# Editing a nanobody against a Planococcaceae helix-turn-helix protein

The target is a helix-turn-helix protein from Planococcaceae.

Target sequence: MINLQLDENLLEQIYKEKVDDYLKSVEKESMFMTFNDLVKYLNMSNVSIREYILWRNDFPKIRLGRKFLFPRKEVANFMEKYLEEVRAVGGDIHAMKRHKNGH

Starting nanobody, numbered sequentially along the chain: EVQLQESGGGLVQAGGSLRLSCAASGSTDRIPMMGWYRQAPGKQREVVAVIFDSGSTKYVDSVKGRFTISRDNAKNTVYLQMNSLKPEDTAVYYCNVVYMRDELYEEWGKGTLVTVSS

Predicted starting complex, target first:
């Protein structure tokens, strides 16, 4: 009797925690990323993003006042094209040219 | 936050030279990029030259071989040496920095007028 009622409360709490975790994961998928969000999203270091990606003219970025923001969908579209470029040079991002003077 | 102090604009004859300077001060850990942009009347602002913390540089084609960008990391200062100036270089020149604190930011100078007379 007491054990059944304790089990119901425990199961409800576990269920609510799982629902809360799911909602938090969905809420974290913002339309615009900060630079720190971009680092996590691309799974690339700060230095690597700056050397290979950030300064390309075709890389999507906007500003909110002085702060850079990165549109998630446009970044994803860019990375699909970038993957084709990486594959064309043998599948290693280190074989890609760093950002170049004049480009 | 970051504050920019520009200097060096003015009036010069075609074929002459000017040197622009821009000092960045304020709270920052790193300045990955410093640069110069310009805007002529009726035109959009365009990049002139940028210099990265790696030392790499980028120039618009119309200034290659005539302009030289450099930076002094100890002073957080960017320079633009402008040689062999042409009337088409007449514009307001803006300093720009991209800096890191908790996130990535940029700041713009107020602009300095460069006028090249023929």
């Amino acid at each position: 009797m007491i054990n059944l009622q304790l089990d119901e409360n425990l199961l409800e709490q576990i269920y609510k925690e799982k629902v809360d975790d799911y909602l938090k994961s969905v809420e974290k998928e913002s339309m615009f990323m900060t630079f720190n969000d971009l680092v996590k999203y691309l799974n690339m270091s700060n230095v690597s993003i700056r050397e290979y990606i950030l300064w390309r003219n075709d890389f999507p970025k906007i500003r909110l006042g002085r702060k850079f923001l990165f549109p998630r969908k446009e970044v994803a579209n860019f990375m699909e094209k970038y993957l084709e470029e990486v594959r064309a040079v043998g599948g290693d991002i280190h074989a890609m040219k760093r950002h170049k003077n004049g480009h | 936050e970051v504050q920019l102090q520009e200097s060096g604009g003015g009036l010069v004859q075609a074929g002459g030279s000017l040197r622009l300077s821009c000092a960045a001060s304020g709270s920052t850990d790193r300045i990955p990029m410093m640069g110069w942009y310009r805007q002529a009347p009726g035109k959009q602002r365009e990049v002139v030259a940028v210099i990265f913390d790696s030392g790499s540089t980028k120039y618009v084609d119309s200034v290659k071989g005539r302009f030289t960008i450099s930076r002094d990391n100890a002073k957080n200062t960017v320079y633009l040496q402008m040689n062999s100036l042409k009337p088409e270089d007449t514009a307001v020149y803006y300093c720009n920095v991209v800096y890191m604190r908790d996130e990535l930011y940029e700041e713009w100078g107020k602009g300095t007028l460069v006028t090249v007379s023929s």

Nothing here is measured in a laboratory: every structure is computed, and every effect is judged by how a prediction scores the interface.

## CDR2 and CDR3

What happens when F52Y/L104Y/Y105N changes three side chains of the starting design, our first reference?

Prediction: The mutant is predicted to destabilize the complex severely. In the reference, binder Phe52 rests on target Trp55, Leu104 on target Phe35 and Phe68, and Tyr105 on target Arg66 and Lys67. The mutant has no reliable placement, so no particular contact can be blamed.

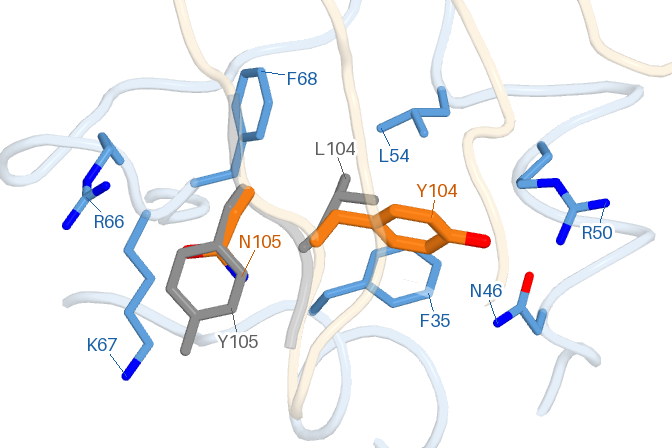
L104Y/Y105N laid onto the earlier pose near target Phe35, Arg66, Lys67 and Phe68, with old side chains gray, new ones orange and target residues blue. Each close-up shows one of several predicted models, with close polar atoms joined by dashes; only those that persist from model to model count as bonds in the text.

How does the nanobody take D53V/V98L/L104M?

Prediction: It underperforms badly in silico. Valine cannot form binder Asp53's salt bridge to target Arg50, and the other edits reshape two side chains touching target Phe68. Again the docking is too uncertain to show what replaces these contacts.

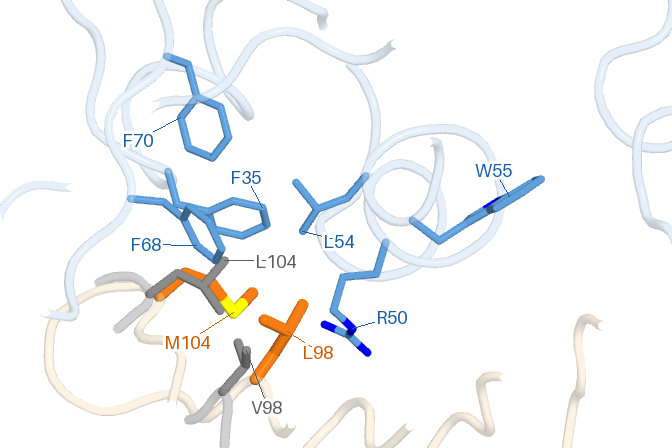
L104M/V98L near target Phe35, Trp55 and Phe68.

What does S56L/K58R/M100Y do across the two loops?

Prediction: This mutant is expected to enhance affinity, and it becomes the reference. Binder Leu56 meets target Glu51 and Lys97, where serine had no lasting contact. Binder Arg58 gives up lysine's contacts with target Asn101 and His103, hydrogen bonds to the backbone of target Glu51 and lies against Trp55. Binder Tyr100 still touches target Phe35 and adds a hydrogen bond to Asn36.

The pose also shifts: binder Val47 reaches target Asn57, Phe52 moves from target Trp55 to Arg50, and Asp53 loses its salt bridge. The gain may belong to this whole rearrangement.

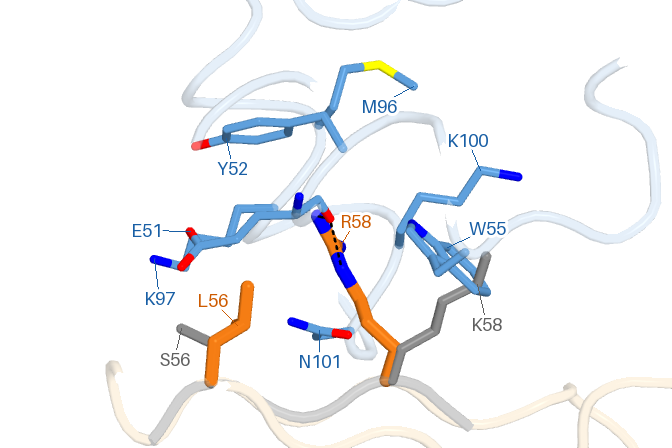
K58R/S56L near target Glu51, Trp55 and Lys97, with the old binder laid onto the new pose.

## CDR3 along the target's strands

Where does V50F/Y105S/E106Y leave the design?

Prediction: Binding is predicted to weaken sharply. Binder Phe50 covers target Trp55 better than valine did, but Ser105 loses tyrosine's contact with target Lys67, and Tyr106 cannot form glutamate's salt bridge to target Arg63. Binder Tyr100 also leaves target Phe35. Any of these changes could contribute.

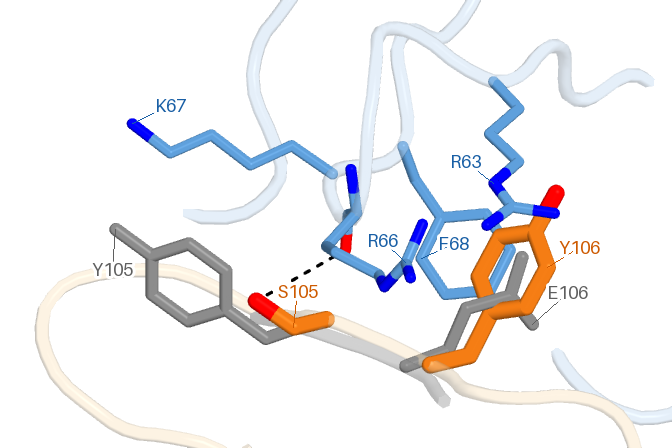
E106Y/Y105S beside target Arg63, Arg66, Lys67 and Phe68.

What about E106T alone?

Prediction: The mutant is level by the score, so the reference stays. Binder Thr106 loses the salt bridge to target Arg63 but keeps the backbone hydrogen bond with Arg66 and the contact with Phe68. The charge appears dispensable, so its removal probably does not explain the previous mutant.

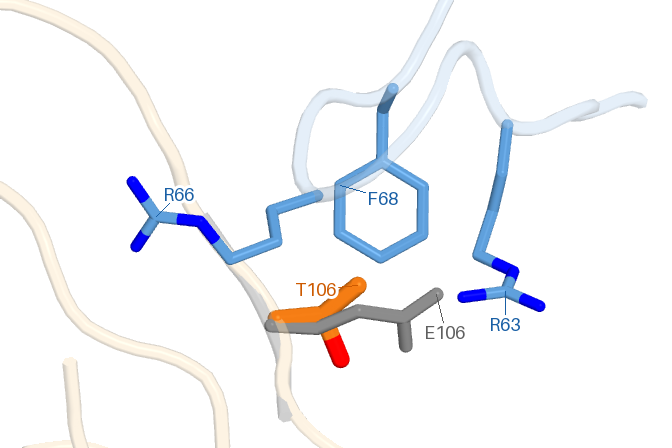
E106T beside target Arg63, Arg66 and Phe68.

How does CDR3 respond to Y100M/L104M/Y105R?

Prediction: A large reduction in affinity is expected. Binder Met100 lacks tyrosine's hydrogen bond to target Asn36, and Arg105 brings a positive charge close to target Lys67, which likely repels it. Binder Met104 adds contact with target Leu54, but Asp102 and Glu103 lose hydrogen bonds to target Asn36 and Phe35, respectively.

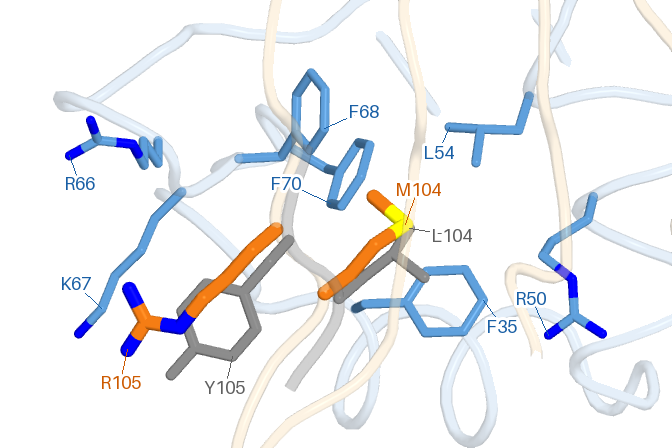
L104M/Y105R near target Phe35, Leu54, Lys67 and Phe68.

## CDR1, CDR2 and the target's helices

What follows from F52G/L56I/T57V in CDR2?

Prediction: The mutant is inferior by the score. Glycine removes the binder ring that lay against target Arg50 and Glu51, plausibly the main cost. Binder Ile56 keeps target Glu51 but loses Lys97, Val57 picks up target Gly102, and Val47 separates from target Asn57.

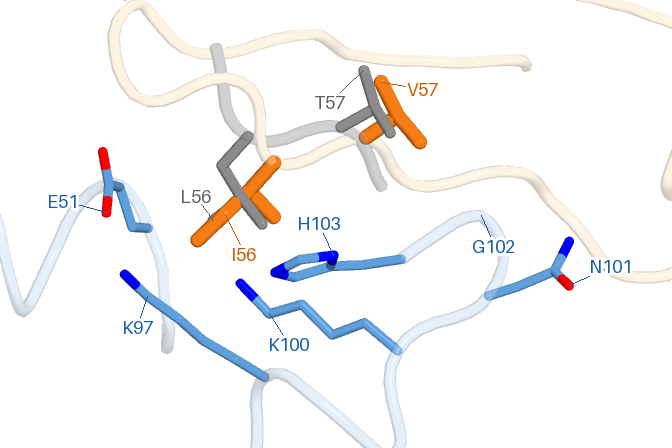
L56I/T57V near target Glu51, Lys97, Asn101 and Gly102.

What does the single CDR1 edit M33Q do?

Prediction: It is predicted to stabilize the complex, giving a new reference. Binder Met33 leaned on target Trp55, whereas Gln33 hydrogen bonds to target Arg50. Glutamine's amide can accept a bond from arginine, which may explain the gain. Binder Leu104 also reaches that arginine, while Val98 leaves target Phe68.

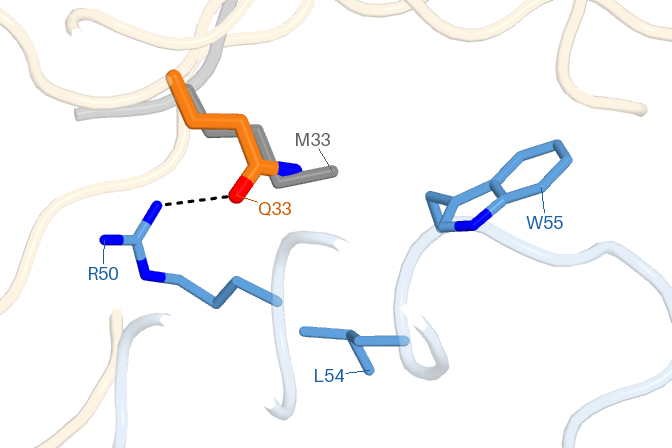
M33Q among target Arg50, Leu54 and Trp55.

And if P32V/E103D/E106D replaces a proline and shortens two acids?

Prediction: This mutant outperforms the reference in silico and takes its place. Binder Pro32 only grazed target Arg50, but Val32 rests against it and bonds to it through the backbone. Binder Asp103 keeps glutamate's hydrogen bonds to target Phe35 and Asn36 and adds one to Thr34; a short carboxylate is well suited to capping the start of a helix like this one. Binder Asp106 preserves glutamate's contacts, and Asp53 regains its salt bridge to target Arg50. The credit cannot be divided among the edits.

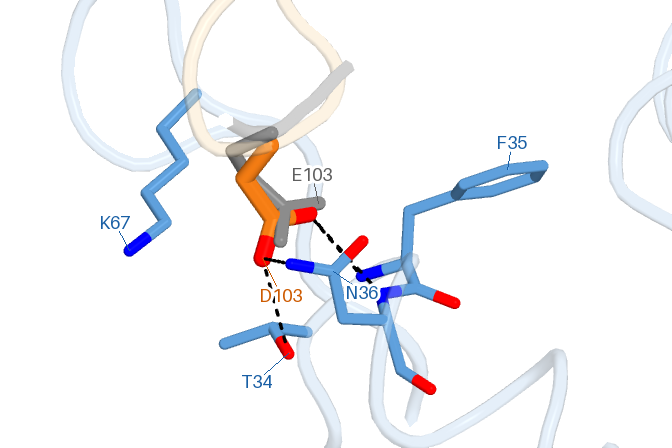
E103D beside target Thr34, Phe35, Asn36 and Lys67.

How does F52E/L56R/D103M fare, with its rearranged charges?

Prediction: It is predicted to weaken binding greatly. Binder Glu52 trades the ring's contacts for a salt bridge to target Arg50, and Arg56 moves from target Glu51 toward the like-charged Lys97. Binder Met103 loses all of aspartate's hydrogen bonds to target Thr34, Phe35 and Asn36. One new ion pair apparently cannot make up for so much.

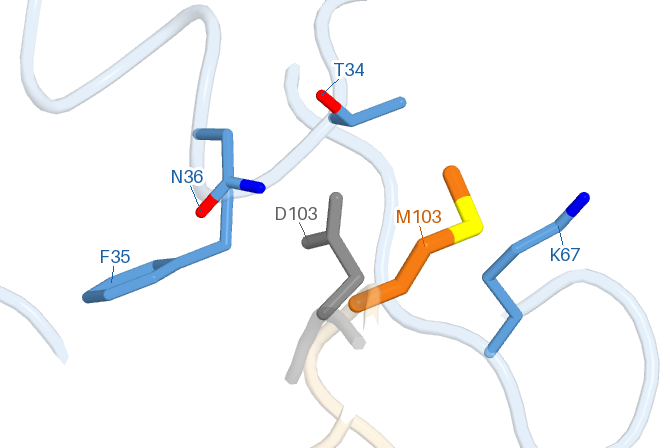
D103M beside target Thr34, Phe35, Asn36 and Lys67.

## CDR3 and the flank of CDR2

Does the extra carbon of V98I matter?

Prediction: Affinity is expected to stay about the same, and the reference is kept. Binder Ile98 touches target Phe68 as valine does, although Leu104 slips off target Arg50. Either branched hydrophobic side chain seems to fit.

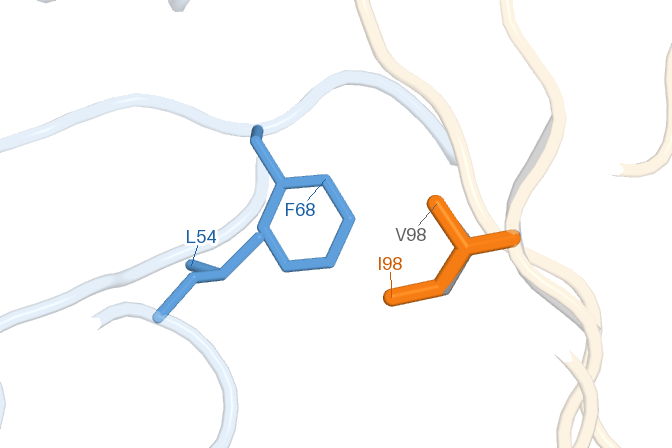
V98I next to target Leu54 and Phe68.

What comes of L56R/Y59I/Y100N?

Prediction: The mutant ties in silico and is not carried forward. This time binder Arg56 forms a salt bridge with target Glu51, so arginine here need not meet a like charge. Binder Ile59 loses a marginal contact with target Trp55, and Asn100 loses the hydrogen bond to target Asn36. Binder Asp61 and Ser62 gain bonds to the target's C-terminal region while Gln33 releases target Arg50; gains and losses may cancel.

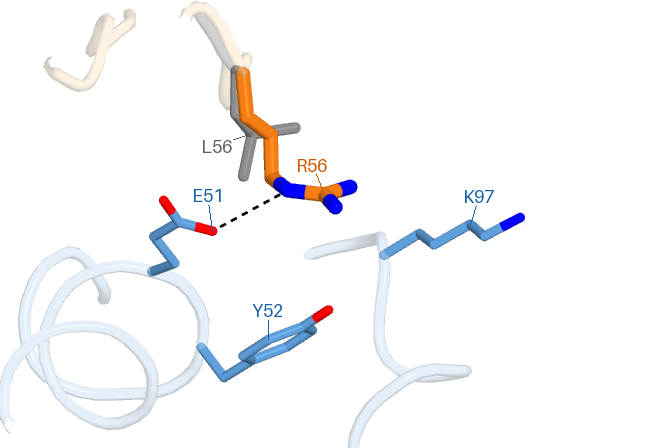
L56R near target Glu51, Tyr52 and Lys97.

What is the effect of L56Q/L104Y/D106L?

Prediction: By the score, it is far inferior. Binder Gln56 swaps target Glu51 for Lys97, and Leu106 drops the salt bridge to target Arg63, a loss that threonine tolerated earlier. Binder Tyr104 hydrogen bonds to target Asn46 but loses both side-chain and backbone contact with Phe68. The larger ring may be prying CDR3 off that strand.

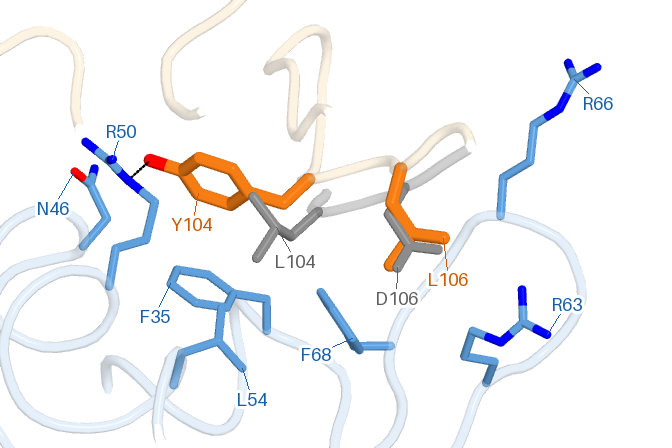
L104Y/D106L near target Phe35, Asn46, Arg63 and Phe68.

What if Y59H/D102N/E107S removes two negative charges?

Prediction: No real change in binding is predicted, and the reference holds. Binder His59 skims target Trp55 as tyrosine did, and Asn102 keeps the backbone hydrogen bond to target Asn36, which needs no charged side chain. Binder Ser107 loses the salt bridge to target Arg66 at no evident cost. Binder Gln33 again lets go of target Arg50, so that bond may not fully explain the benefit of M33Q.

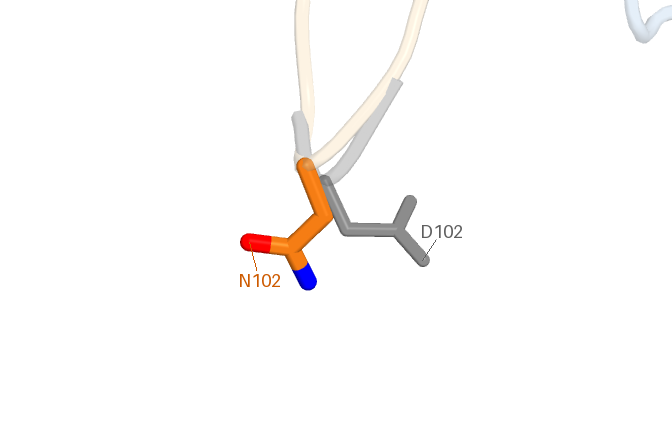
D102N, with no target residue close enough to be drawn.

## The loops around target Arg50 and Glu51

How does F52I/S54Q/Y99L compare?

Prediction: It is expected to reduce affinity. Binder Ile52 keeps target Glu51 but misses Arg50, Gln54 loses serine's hydrogen bond to target Glu51, and Leu99 gives up a faint contact with target Arg66. Binder Val32 and Gln33 also lose their bonds to target Arg50, suggesting that its surroundings loosen together.

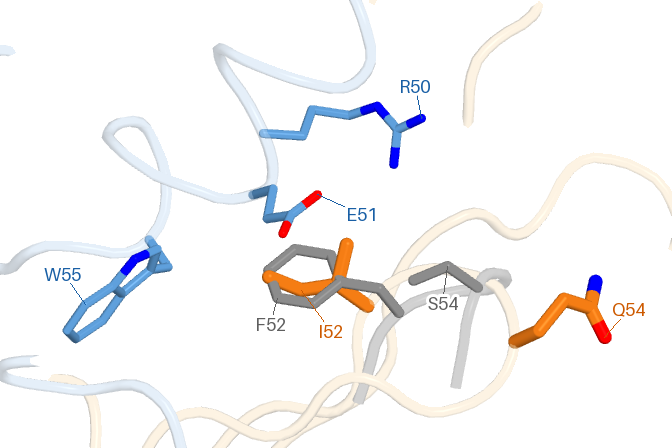
F52I/S54Q near target Arg50, Glu51 and Trp55.

What does the model make of F52G/S54N/L56V?

Prediction: The complex is predicted to be destabilized. Binder Gly52 has no side chain to offer target Arg50 or Glu51. Binder Asn54 only brushes target Glu51, where serine made a hydrogen bond, though Val56 still touches it. The missing ring is again a likely contributor.

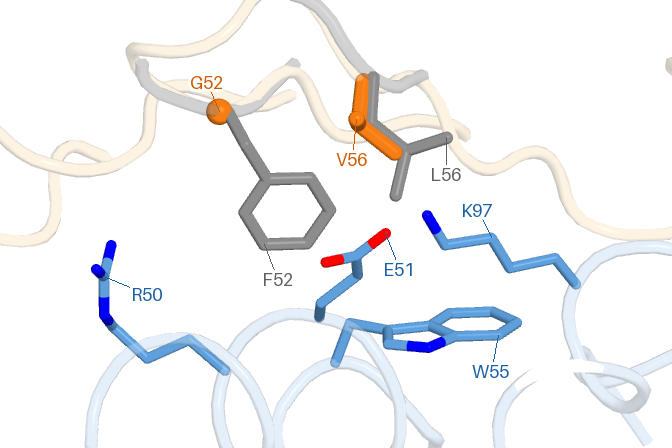
L56V/F52G near target Arg50, Glu51, Trp55 and Lys97.

What happens with V32P/D53N/Y59N?

Prediction: This mutant underperforms in silico. Binder Pro32 loses valine's backbone bond and most of its contact with target Arg50, and neutral Asn53 loses the salt bridge to the same residue. Binder Asn59 stays marginal at target Trp55. The looser hold on the arginine probably outweighs removing a charge near target Glu51.

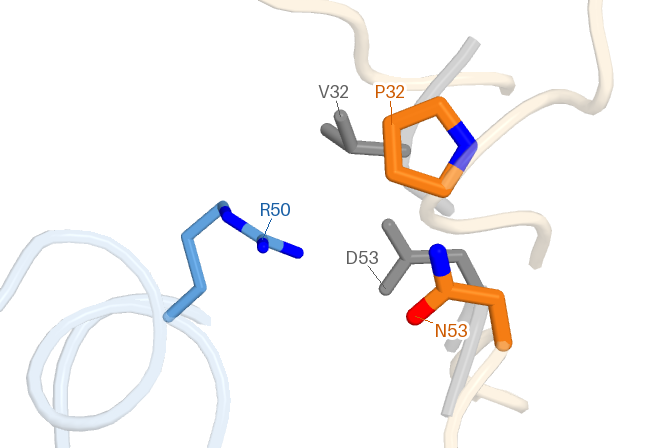
V32P/D53N beside target Arg50.

And how does S54K/D103Y/Y105D perform?

Prediction: A steep loss of binding strength is predicted. Binder Lys54 loses the hydrogen bond to target Glu51. Binder Tyr103 abandons aspartate's bonds to target Thr34, Phe35 and Asn36 and lies against Arg66 and Lys67, the residues that Tyr105 covered. Binder Asp105 instead pairs with target Arg63. Three binder bonds to target Arg50 also vanish, so the disruption seems to span the interface.

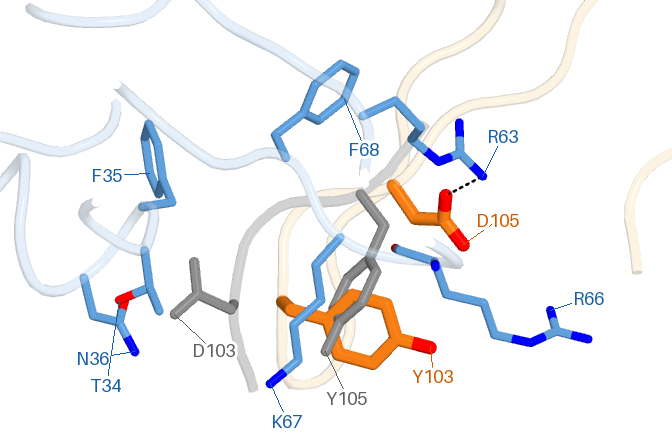
D103Y/Y105D near target Thr34, Phe35, Asn36, Arg63, Arg66 and Lys67.

## The whole interface

The best design carries P32V/M33Q/S56L/K58R/M100Y/E103D/E106D. It far outperforms the start in silico, and its interface is predicted with confidence.

Final sequence: EVQLQESGGGLVQAGGSLRLSCAASGSTDRIVQMGWYRQAPGKQREVVAVIFDSGLTRYVDSVKGRFTISRDNAKNTVYLQMNSLKPEDTAVYYCNVVYYRDDLYDEWGKGTLVTVSS

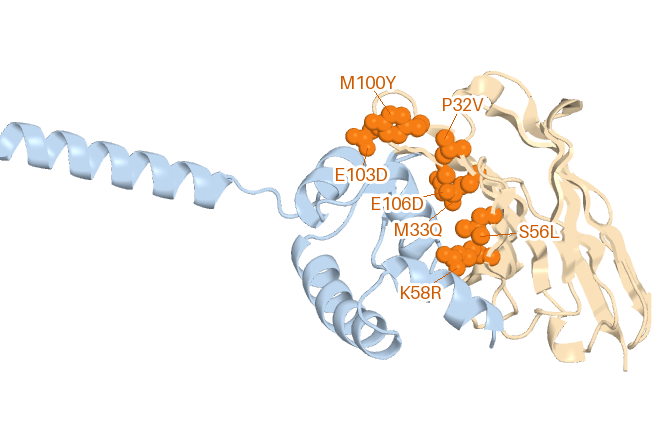
The final complex, with the target pale blue, the binder pale orange and side chains that differ from the start as orange spheres.

What does this target want from a binder? In CDR3, the predictions favor a short acid at binder position 103 to hydrogen bond with target Thr34, Phe35 and Asn36, leucine at 104 against target Phe35 and Phe68, and tyrosine at 105 across target Arg66 and Lys67. Backbone bonds from binder 104 and 106 pair the loop with the target's strand.

Around target Arg50 and Glu51, they favor binder Val32, Gln33, Asp53 and Ser54 as hydrogen-bonding or charged partners, with the ring of Phe52 across both residues. Binder Leu56 and Arg58 extend this patch, with Arg58 reaching target Trp55 and Lys97. Binder positions 59, 102 and 107 look tolerant, 98 accepts valine or isoleucine, and 106 accepts threonine in place of an acid.

The predictions argue against replacing binder Phe52, Leu104 or Tyr105, and against large uncharged side chains at 103. Those changes always came with other edits, so they are warnings about patches more than about single residues. A new salt bridge does not appear to compensate for disturbing those patches.